# Reshaping a minibinder against a cotton protein

The surface this binder covers has two main parts: a stretch near the start of the target's chain, and a later loop with the helix that follows it. The target is a terpene synthase N-terminal domain-containing protein from Gossypium (cotton), and the sequence shown may be just one domain of it.

Target sequence: MPVFSSRAMFRNYDKHRKQKSDPKGKLSDVFRSYADSNGELNKEKLKDAFLHLDAAMPYRQAEEALRVVGKSYYINIKDETDLNTLVDYAYNKGYGYSI

The binder is a 94-residue minibinder that meets this surface with two helices.

Starting design: DSKELIDLIIQFERNVEKQFKQFFDDLKELAEEKKKVKKLKKKAKKEKTKKAKKKLKEKIKSFKSDKKSFKKQFRKMFKDFEKQFEKILKIMDQ

Predicted structure:
Amino acid sequence: MPVFSSRAMFRNYDKHRKQKSDPKGKLSDVFRSYADSNGELNKEKLKDAFLHLDAAMPYRQAEEALRVVGKSYYINIKDETDLNTLVDYAYNKGYGYSI
Amino acid sequence: DSKELIDLIIQFERNVEKQFKQFFDDLKELAEEKKKVKKLKKKAKKEKTKKAKKKLKEKIKSFKSDKKSFKKQFRKMFKDFEKQFEKILKIMDQ
């Protein structure tokens, strides 16, 4: 059961049973698409990504994501370890099957 | 058939329970974010620097944005409940 907002889970209830599974790959693509030209996801970019993922509190989610990855200002998607930590965090929060 | 209808009602009940639990968890988190704004107001009054004032201004903006998003998602939740209930009533009329 996902730990994140139930609203995304509720809206995708029937779709969830039918969906093809590569949620971490899809999450990685979402975060990459919001990174700037230097590959950086600052708080504002992370907020936009989580808003796209239907987070109830995208700024709070962005702040938590930075804390979990161990960064104060941005996550660089070119650092594969940091990107994977971000993706794992979002996946364990229940994002990924809504996209 | 009546077995399929009862299954849909049970599924709706379980979904409503999960959604309200998450809603109250989110509401508690929003209250915690308000506490962070209050703490930052105290720091900004004490430090009286442009940096502290900017940080406070950004936190207030973020909080207001998240509160607005939370209200929108809450409203969506009730719309989805209404849709599921209407679906059940439609099947019941068949």

Every structure here, and every gain, loss or tie in binding, is computed rather than measured. Each mutant is made from, and compared with, the best design so far, called the template. Substitutions are always in the binder.

## 1. Q19->M

Q19, on the first helix, rests against target F10. Might the Q19->M mutant be expected to bind more poorly?

No; it should bind better, and it becomes the template. M19 touches the same ring, and a nonpolar side chain probably suits that aromatic neighbour better than an amide does.

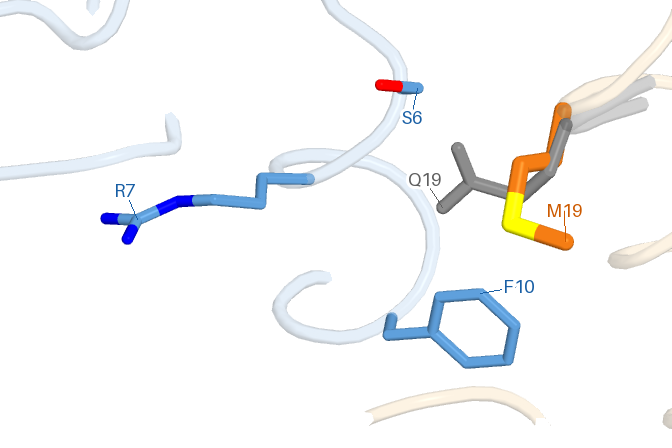
Q19->M near target S6, R7 and F10, with the old side chain gray, the new one orange and target residues blue. Here and below, any dashes link polar atoms that lie close in one sampled model; only those that persist from model to model count as bonds in the text.

## 2. K59->Y/D66->G

On the second helix, K59 forms a salt bridge with target E63. D66 lies against target M57 and Y59 and hydrogen-bonds to the backbone of target Y59 and R60. What happens to predicted binding with K59->Y/D66->G?

It gets much weaker, and no reliable bound arrangement emerges. Glycine cannot make the aspartate's side-chain hydrogen bonds and tends to destabilize helices, which is a plausible cause, though both substitutions may contribute.

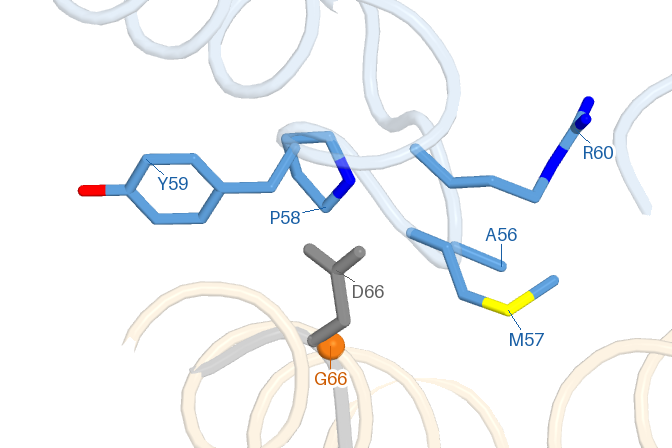
D66->G, overlaid on the earlier design's pose, near target A56, M57, P58, Y59 and R60.

## 3. E29->K/K59->N/S69->N

E29 touches target M57 and pairs with target R60, while K59 pairs with target E63. S69 touches target P58 and hydrogen-bonds to the backbone of target A55 and A56. With E29->K/K59->N/S69->N, is modelled binding tightened or loosened?

Seemingly neither, so the template stays. N69 preserves the serine's contacts. Both original salt bridges go, but binder E32, K36 and K61 form new ones with target R60, E63 and E44 respectively, which may compensate.

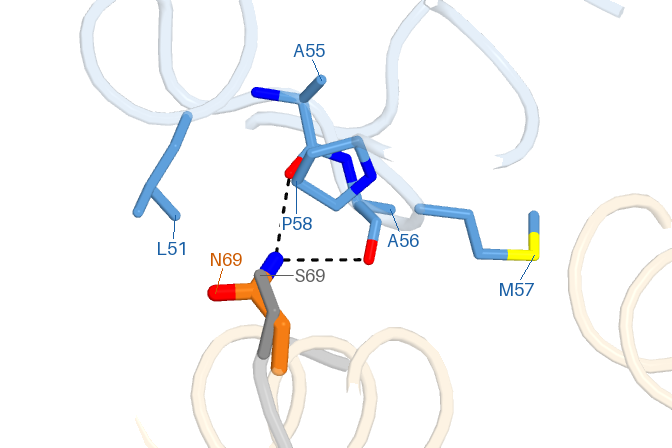
S69->N near target L51, A55, A56, M57 and P58.

## 4. D66->I/M77->N/F81->A

D66 hydrogen-bonds to the backbone of target Y59 and R60, M77 rests on target S6, and F81 grazes target F10. Might D66->I/M77->N/F81->A be expected to weaken binding?

Yes, far poorer binding is expected, and the model finds no dependable placement. Losing D66 is again a suspect, since isoleucine cannot replace its hydrogen bonds. Removing two large nonpolar side chains could also undermine the binder's own packing.

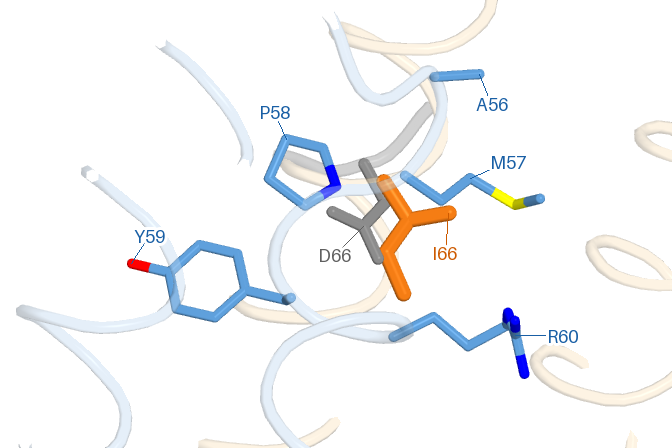
D66->I, overlaid on the earlier design's pose, near target A56, M57, P58, Y59 and R60.

## 5. D80->N

D80, late in the second helix, touches target F10. What does D80->N do to predicted binding?

Nothing really; it is roughly unchanged, and the substitution is not kept. N80 has no lasting contact with the target, suggesting that neither the charge nor the contact counts for much here.

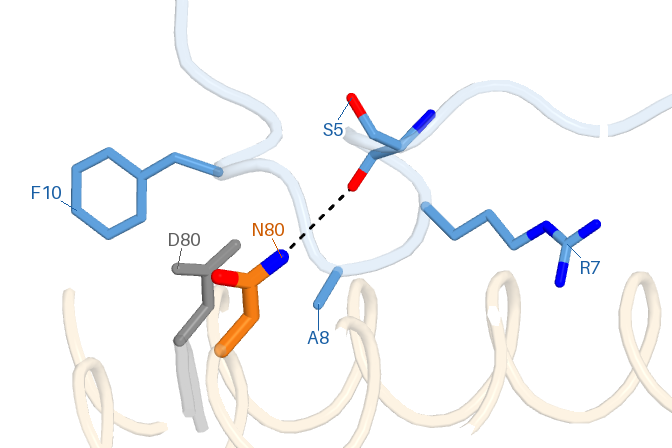
D80->N near target S5, R7, A8 and F10.

## 6. K59->Y

K59 makes a salt bridge with target E63. Does K59->Y alone tighten or loosen the modelled interaction?

It loosens it, by the look of it, and is dropped. The tyrosine only brushes target E63, although binder M19 gains contact with target M9. The lost charge pair may be the cost; when asparagine was tolerated here, other salt bridges appeared. The decline is smaller than in mutant 2, which implicates D66->G in that larger loss.

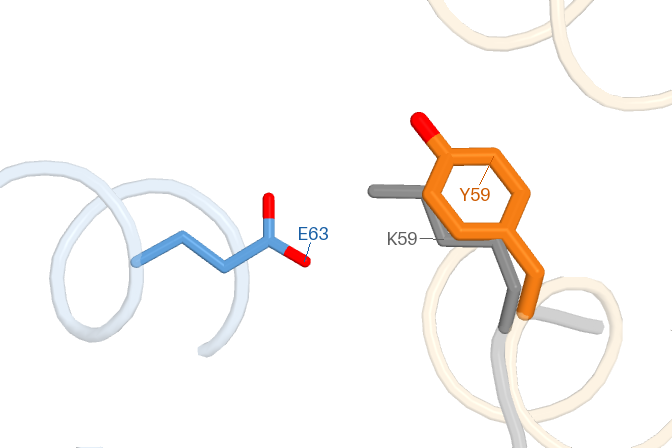
K59->Y near target E63.

## 7. K76->E

K76, on the second helix, sits near another positive charge, target R7. Might the K76->E mutant be expected to bind more poorly?

Yes, poorer binding is expected, so lysine stays. E76 finds no steady partner, and binder S69 loses its hydrogen bond to the backbone of target A55. Removing an apparent repulsion brings no reward, and the contacts do not fully explain why.

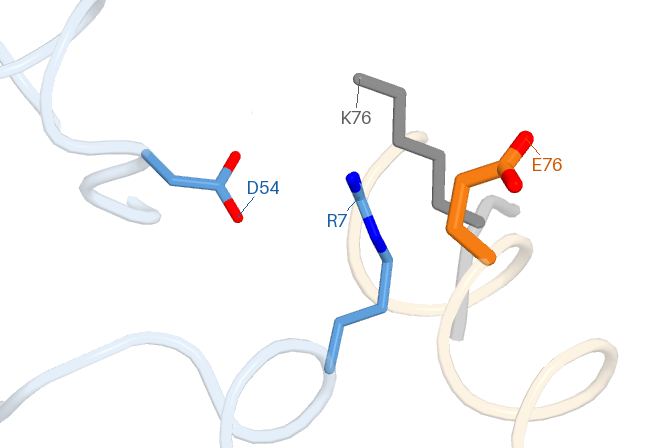
K76->E near target R7 and D54.

## 8. S62->D

S62, on the second helix, lies against target Y59. What happens to computed binding if we go with S62->D?

It improves, giving a new template. D62 keeps that contact and forms a salt bridge with target K43, while binder E58 and K61 pair with target K43 and E44 respectively. This network apparently outweighs both the nearness of D62 to acidic target E44 and E63 and the loss of binder S69's hydrogen bonds.

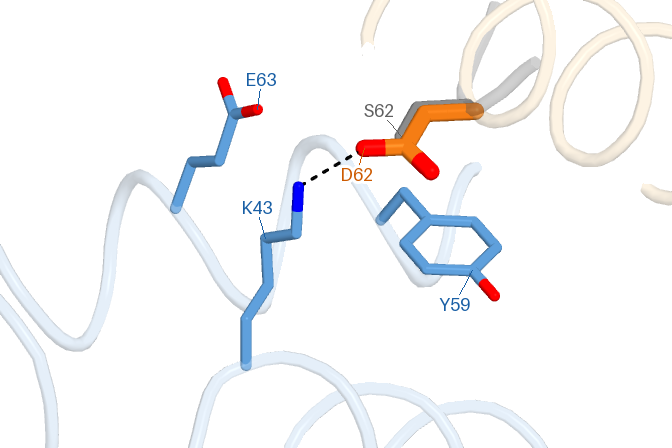
S62->D near target K43, Y59 and E63.

## 9. Q11->H

Q11, early in the first helix, has no consistent contact with the target. With Q11->H, is predicted binding tightened or loosened?

Seemingly neither, and the template is unchanged. H11 makes no consistent contact either, so the position probably lies outside this template's interface.

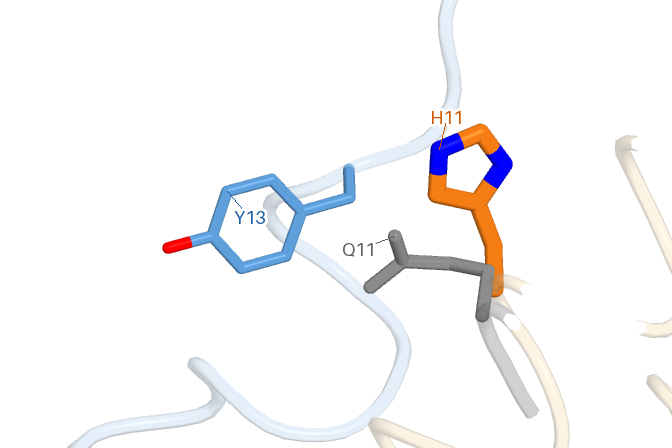
Q11->H near target Y13.

## 10. K18->N/S65->I/M77->W

K18 grazes target M9, S65 rests on target Y59, and M77 grazes target F4. Might K18->N/S65->I/M77->W be expected to bind more poorly?

Yes, much poorer binding is expected, and the mutant is discarded. The binder shifts: I65 now meets target M57, N18 and W77 have no steady partners, and the salt bridge from binder E58 to target K43 disappears. Added bulk at 65 or 77 may prevent the original fit, but the effects cannot be separated.

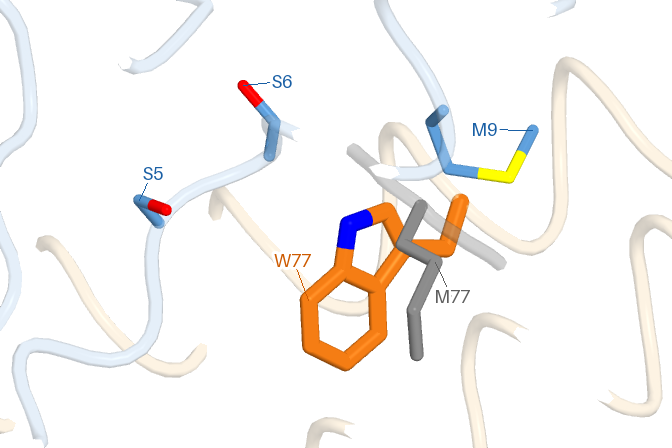
M77->W, with the old binder overlaid on the new pose, near target S5, S6 and M9.

## 11. K18->E/S69->R

K18 lightly touches target M9, and S69 sits against target P58. What happens to predicted binding with K18->E/S69->R?

It is roughly unchanged, so neither is kept. E18 loses contact, whereas R69 touches target L51, A56 and P58, pairs with target D54 and hydrogen-bonds to target A55's backbone. These gains may be offset by losing binder K61's salt bridge and the backbone hydrogen bond between binder F70 and target A56.

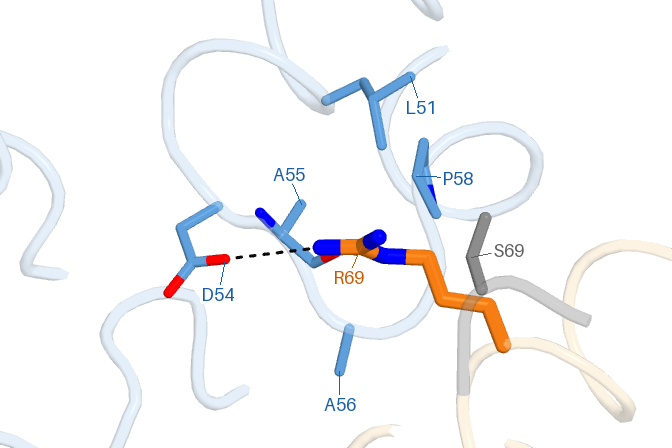
S69->R near target L51, D54, A55, A56 and P58.

## 12. K61->R

K61, on the second helix, pairs with target E44. Does K61->R tighten or loosen computed binding?

Neither, it appears, and lysine remains. Arginine preserves the salt bridge and reaches target Y59, but also approaches positively charged target K43. The added contact and the repulsion may cancel.

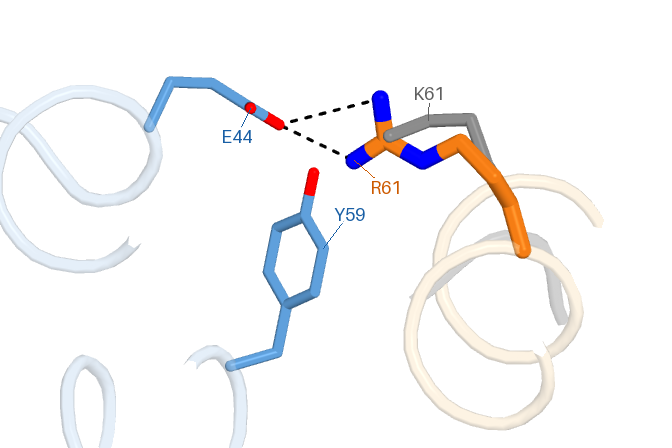
K61->R near target E44 and Y59.

## 13. D26->I/E33->Q

On the first helix, D26 touches target M57. E33 pairs with target R60 but lies near acidic target E63. Might D26->I/E33->Q be expected to bind more poorly?

No; it should bind better, and both substitutions carry forward. I26 nestles among target P2, F4, A56 and M57, while binder N15, F23 and D25 gain contacts with target M9, F4 and P2 respectively. Q33 still touches target R60, shedding both the salt bridge and the repulsion. Isoleucine's nonpolar surroundings offer a likely explanation, though neither substitution is tested alone.

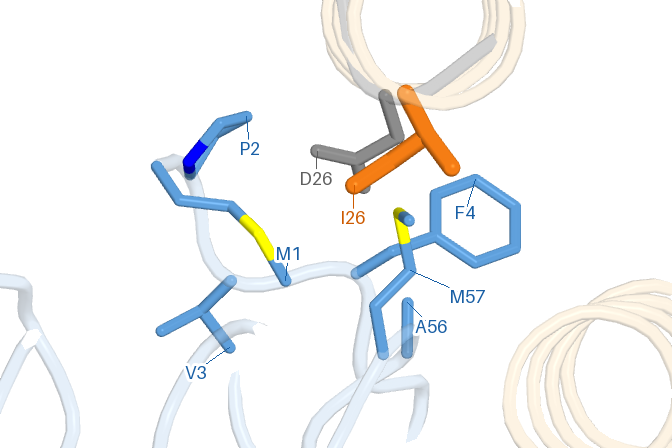
D26->I near target M1, P2, V3, F4, A56 and M57.

## 14. F70->L/K76->A

F70 lies against target F4 and shares a backbone hydrogen bond with target A56. In this template, K76 pairs with target D54. What happens to modelled binding with F70->L/K76->A?

It gets weaker, and both are dropped. L70 keeps the backbone bond but loses target F4, as does binder F74, and A76 merely brushes target S6. New hydrogen bonds from binder S69 and Q73 apparently cannot replace the aromatic packing and salt bridge. Attraction to target D54 might also explain why K76->E fares poorly.

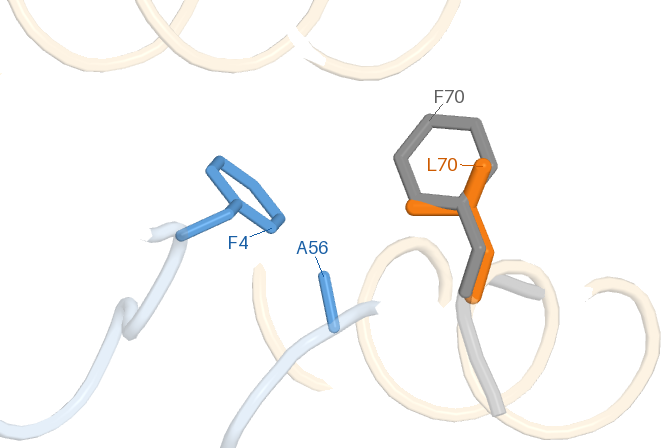
F70->L near target F4 and A56.

## 15. E58->Q/S69->N/Q73->H

E58 pairs with target K43, S69 touches target P58, and Q73 rests on target F4 and D54. With E58->Q/S69->N/Q73->H, is predicted binding tightened or loosened?

Tightened, by the look of it, and all three enter the template. Q58 gives up the salt bridge, but N69 hydrogen-bonds to the backbone of target A55 and A56. H73 packs against target F4 and D54 through A56, bonding to the backbone of target D54 and A55 and to the D54 side chain. A firmer hold on this loop is the likely gain. Credit remains shared, particularly since N69 also appears in the neutral mutant 3.

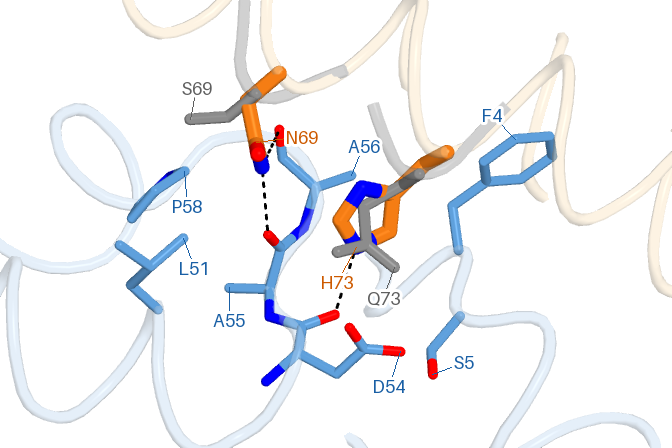
Q73->H and S69->N near target F4, S5, L51, D54, A55, A56 and P58.

## 16. Q11->H

In the present template, Q11 touches target Y13. Might Q11->H now be expected to weaken binding?

Yes, poorer binding is expected, so glutamine stays. H11 still touches target Y13, but binder M19 and F23 lose target F4, and binder Q22 loses target P2. The ring may disturb the first helix's seating now that this position meets the target, unlike in mutant 9.

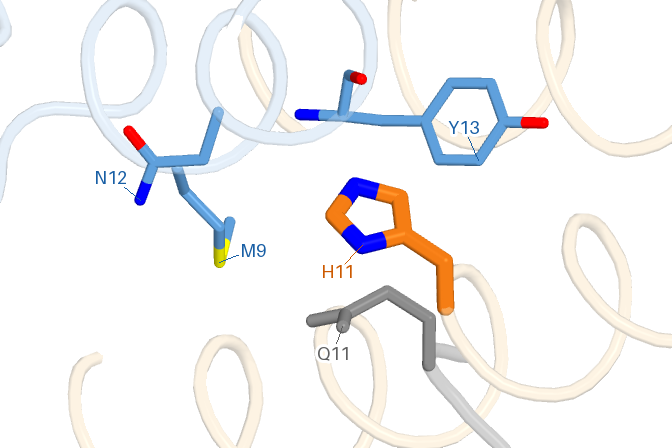
Q11->H near target M9, N12 and Y13.

## 17. K36->D/K61->R

K36, on the first helix, sits near like-charged target R60, and K61 now has no steady partner. What happens to computed binding with K36->D/K61->R?

It gets weaker, and the template stands. R61 pairs with target E44, but D36 hardly reaches target R60. Binder M19, Q22 and F23 again lose contacts with target P2 or F4. That may be the cost, though the contacts do not reveal how these substitutions cause it.

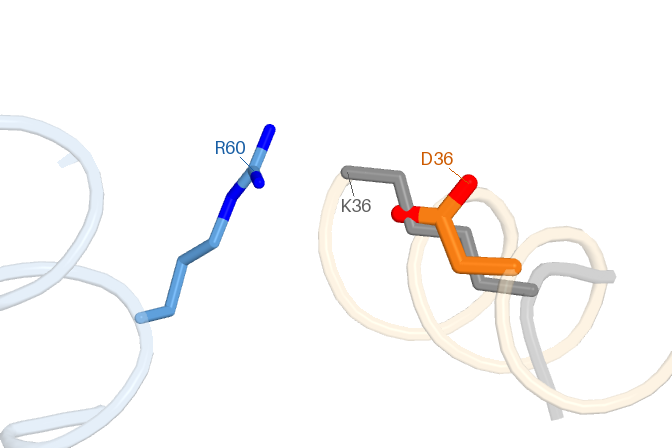
K36->D near target R60.

## 18. I26->F/F74->L

I26 lies against target P2 and F4, and F74 also touches target F4. With I26->F/F74->L, is modelled binding tightened or loosened?

Greatly loosened, by the look of it, and neither is kept. F26 meets target V3, F4 and A56 but no longer target P2, and L74 has no lasting contact. Binder N15, M19 and Q22 also lose contacts. Shape probably matters as well as hydrophobicity here, though either substitution could be responsible.

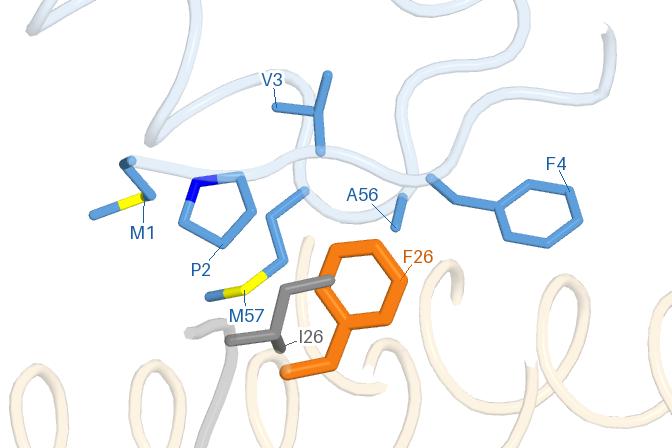
I26->F near target M1, P2, V3, F4, A56 and M57.

## What this target wants from a binder

The best design is mutant 15, which carries Q19->M/D26->I/E33->Q/E58->Q/S62->D/S69->N/Q73->H. It is predicted to bind far better than the starting design, with a confidently modelled interface.

Final design: DSKELIDLIIQFERNVEKMFKQFFDILKELAEQKKKVKKLKKKAKKEKTKKAKKKLKQKIKDFKSDKKNFKKHFRKMFKDFEKQFEKILKIMDQ

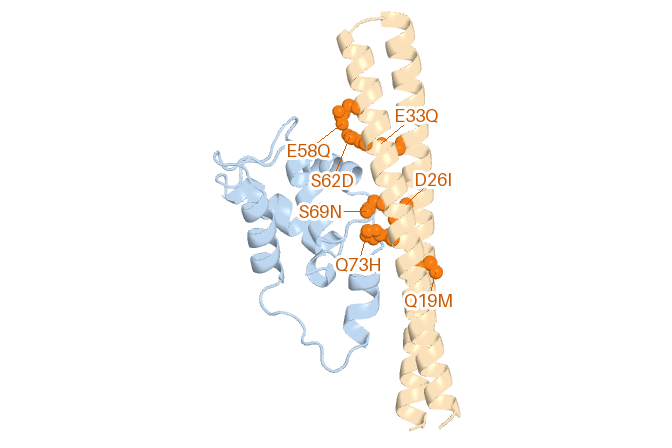
The final complex, with the target pale blue, the binder pale orange and side chains that differ from the start as orange spheres.

The predictions favor a fitted nonpolar surface around target P2, F4 and M9. The binder supplies methionine at 19 and 77, isoleucine at 26, and phenylalanine at 23, 70 and 74, all of which touch target F4.

Along target D54 through R60, they favor side chains that hydrogen-bond to the backbone: binder D66, N69 and H73. Among charges, they favor an acid at binder 62 for target K43, and lysines at binder 59 and 76, which pair with target E63 and, in one template, D54.

The predictions argue against replacing binder D66 or M77, shrinking F70 or F74, and enlarging 26 or 65, although each warning rests on combined substitutions. Alone, K59->Y, K76->E and, once position 11 meets the target, Q11->H each weaken predicted binding. A new salt bridge does not guarantee a predicted gain when contacts elsewhere are lost.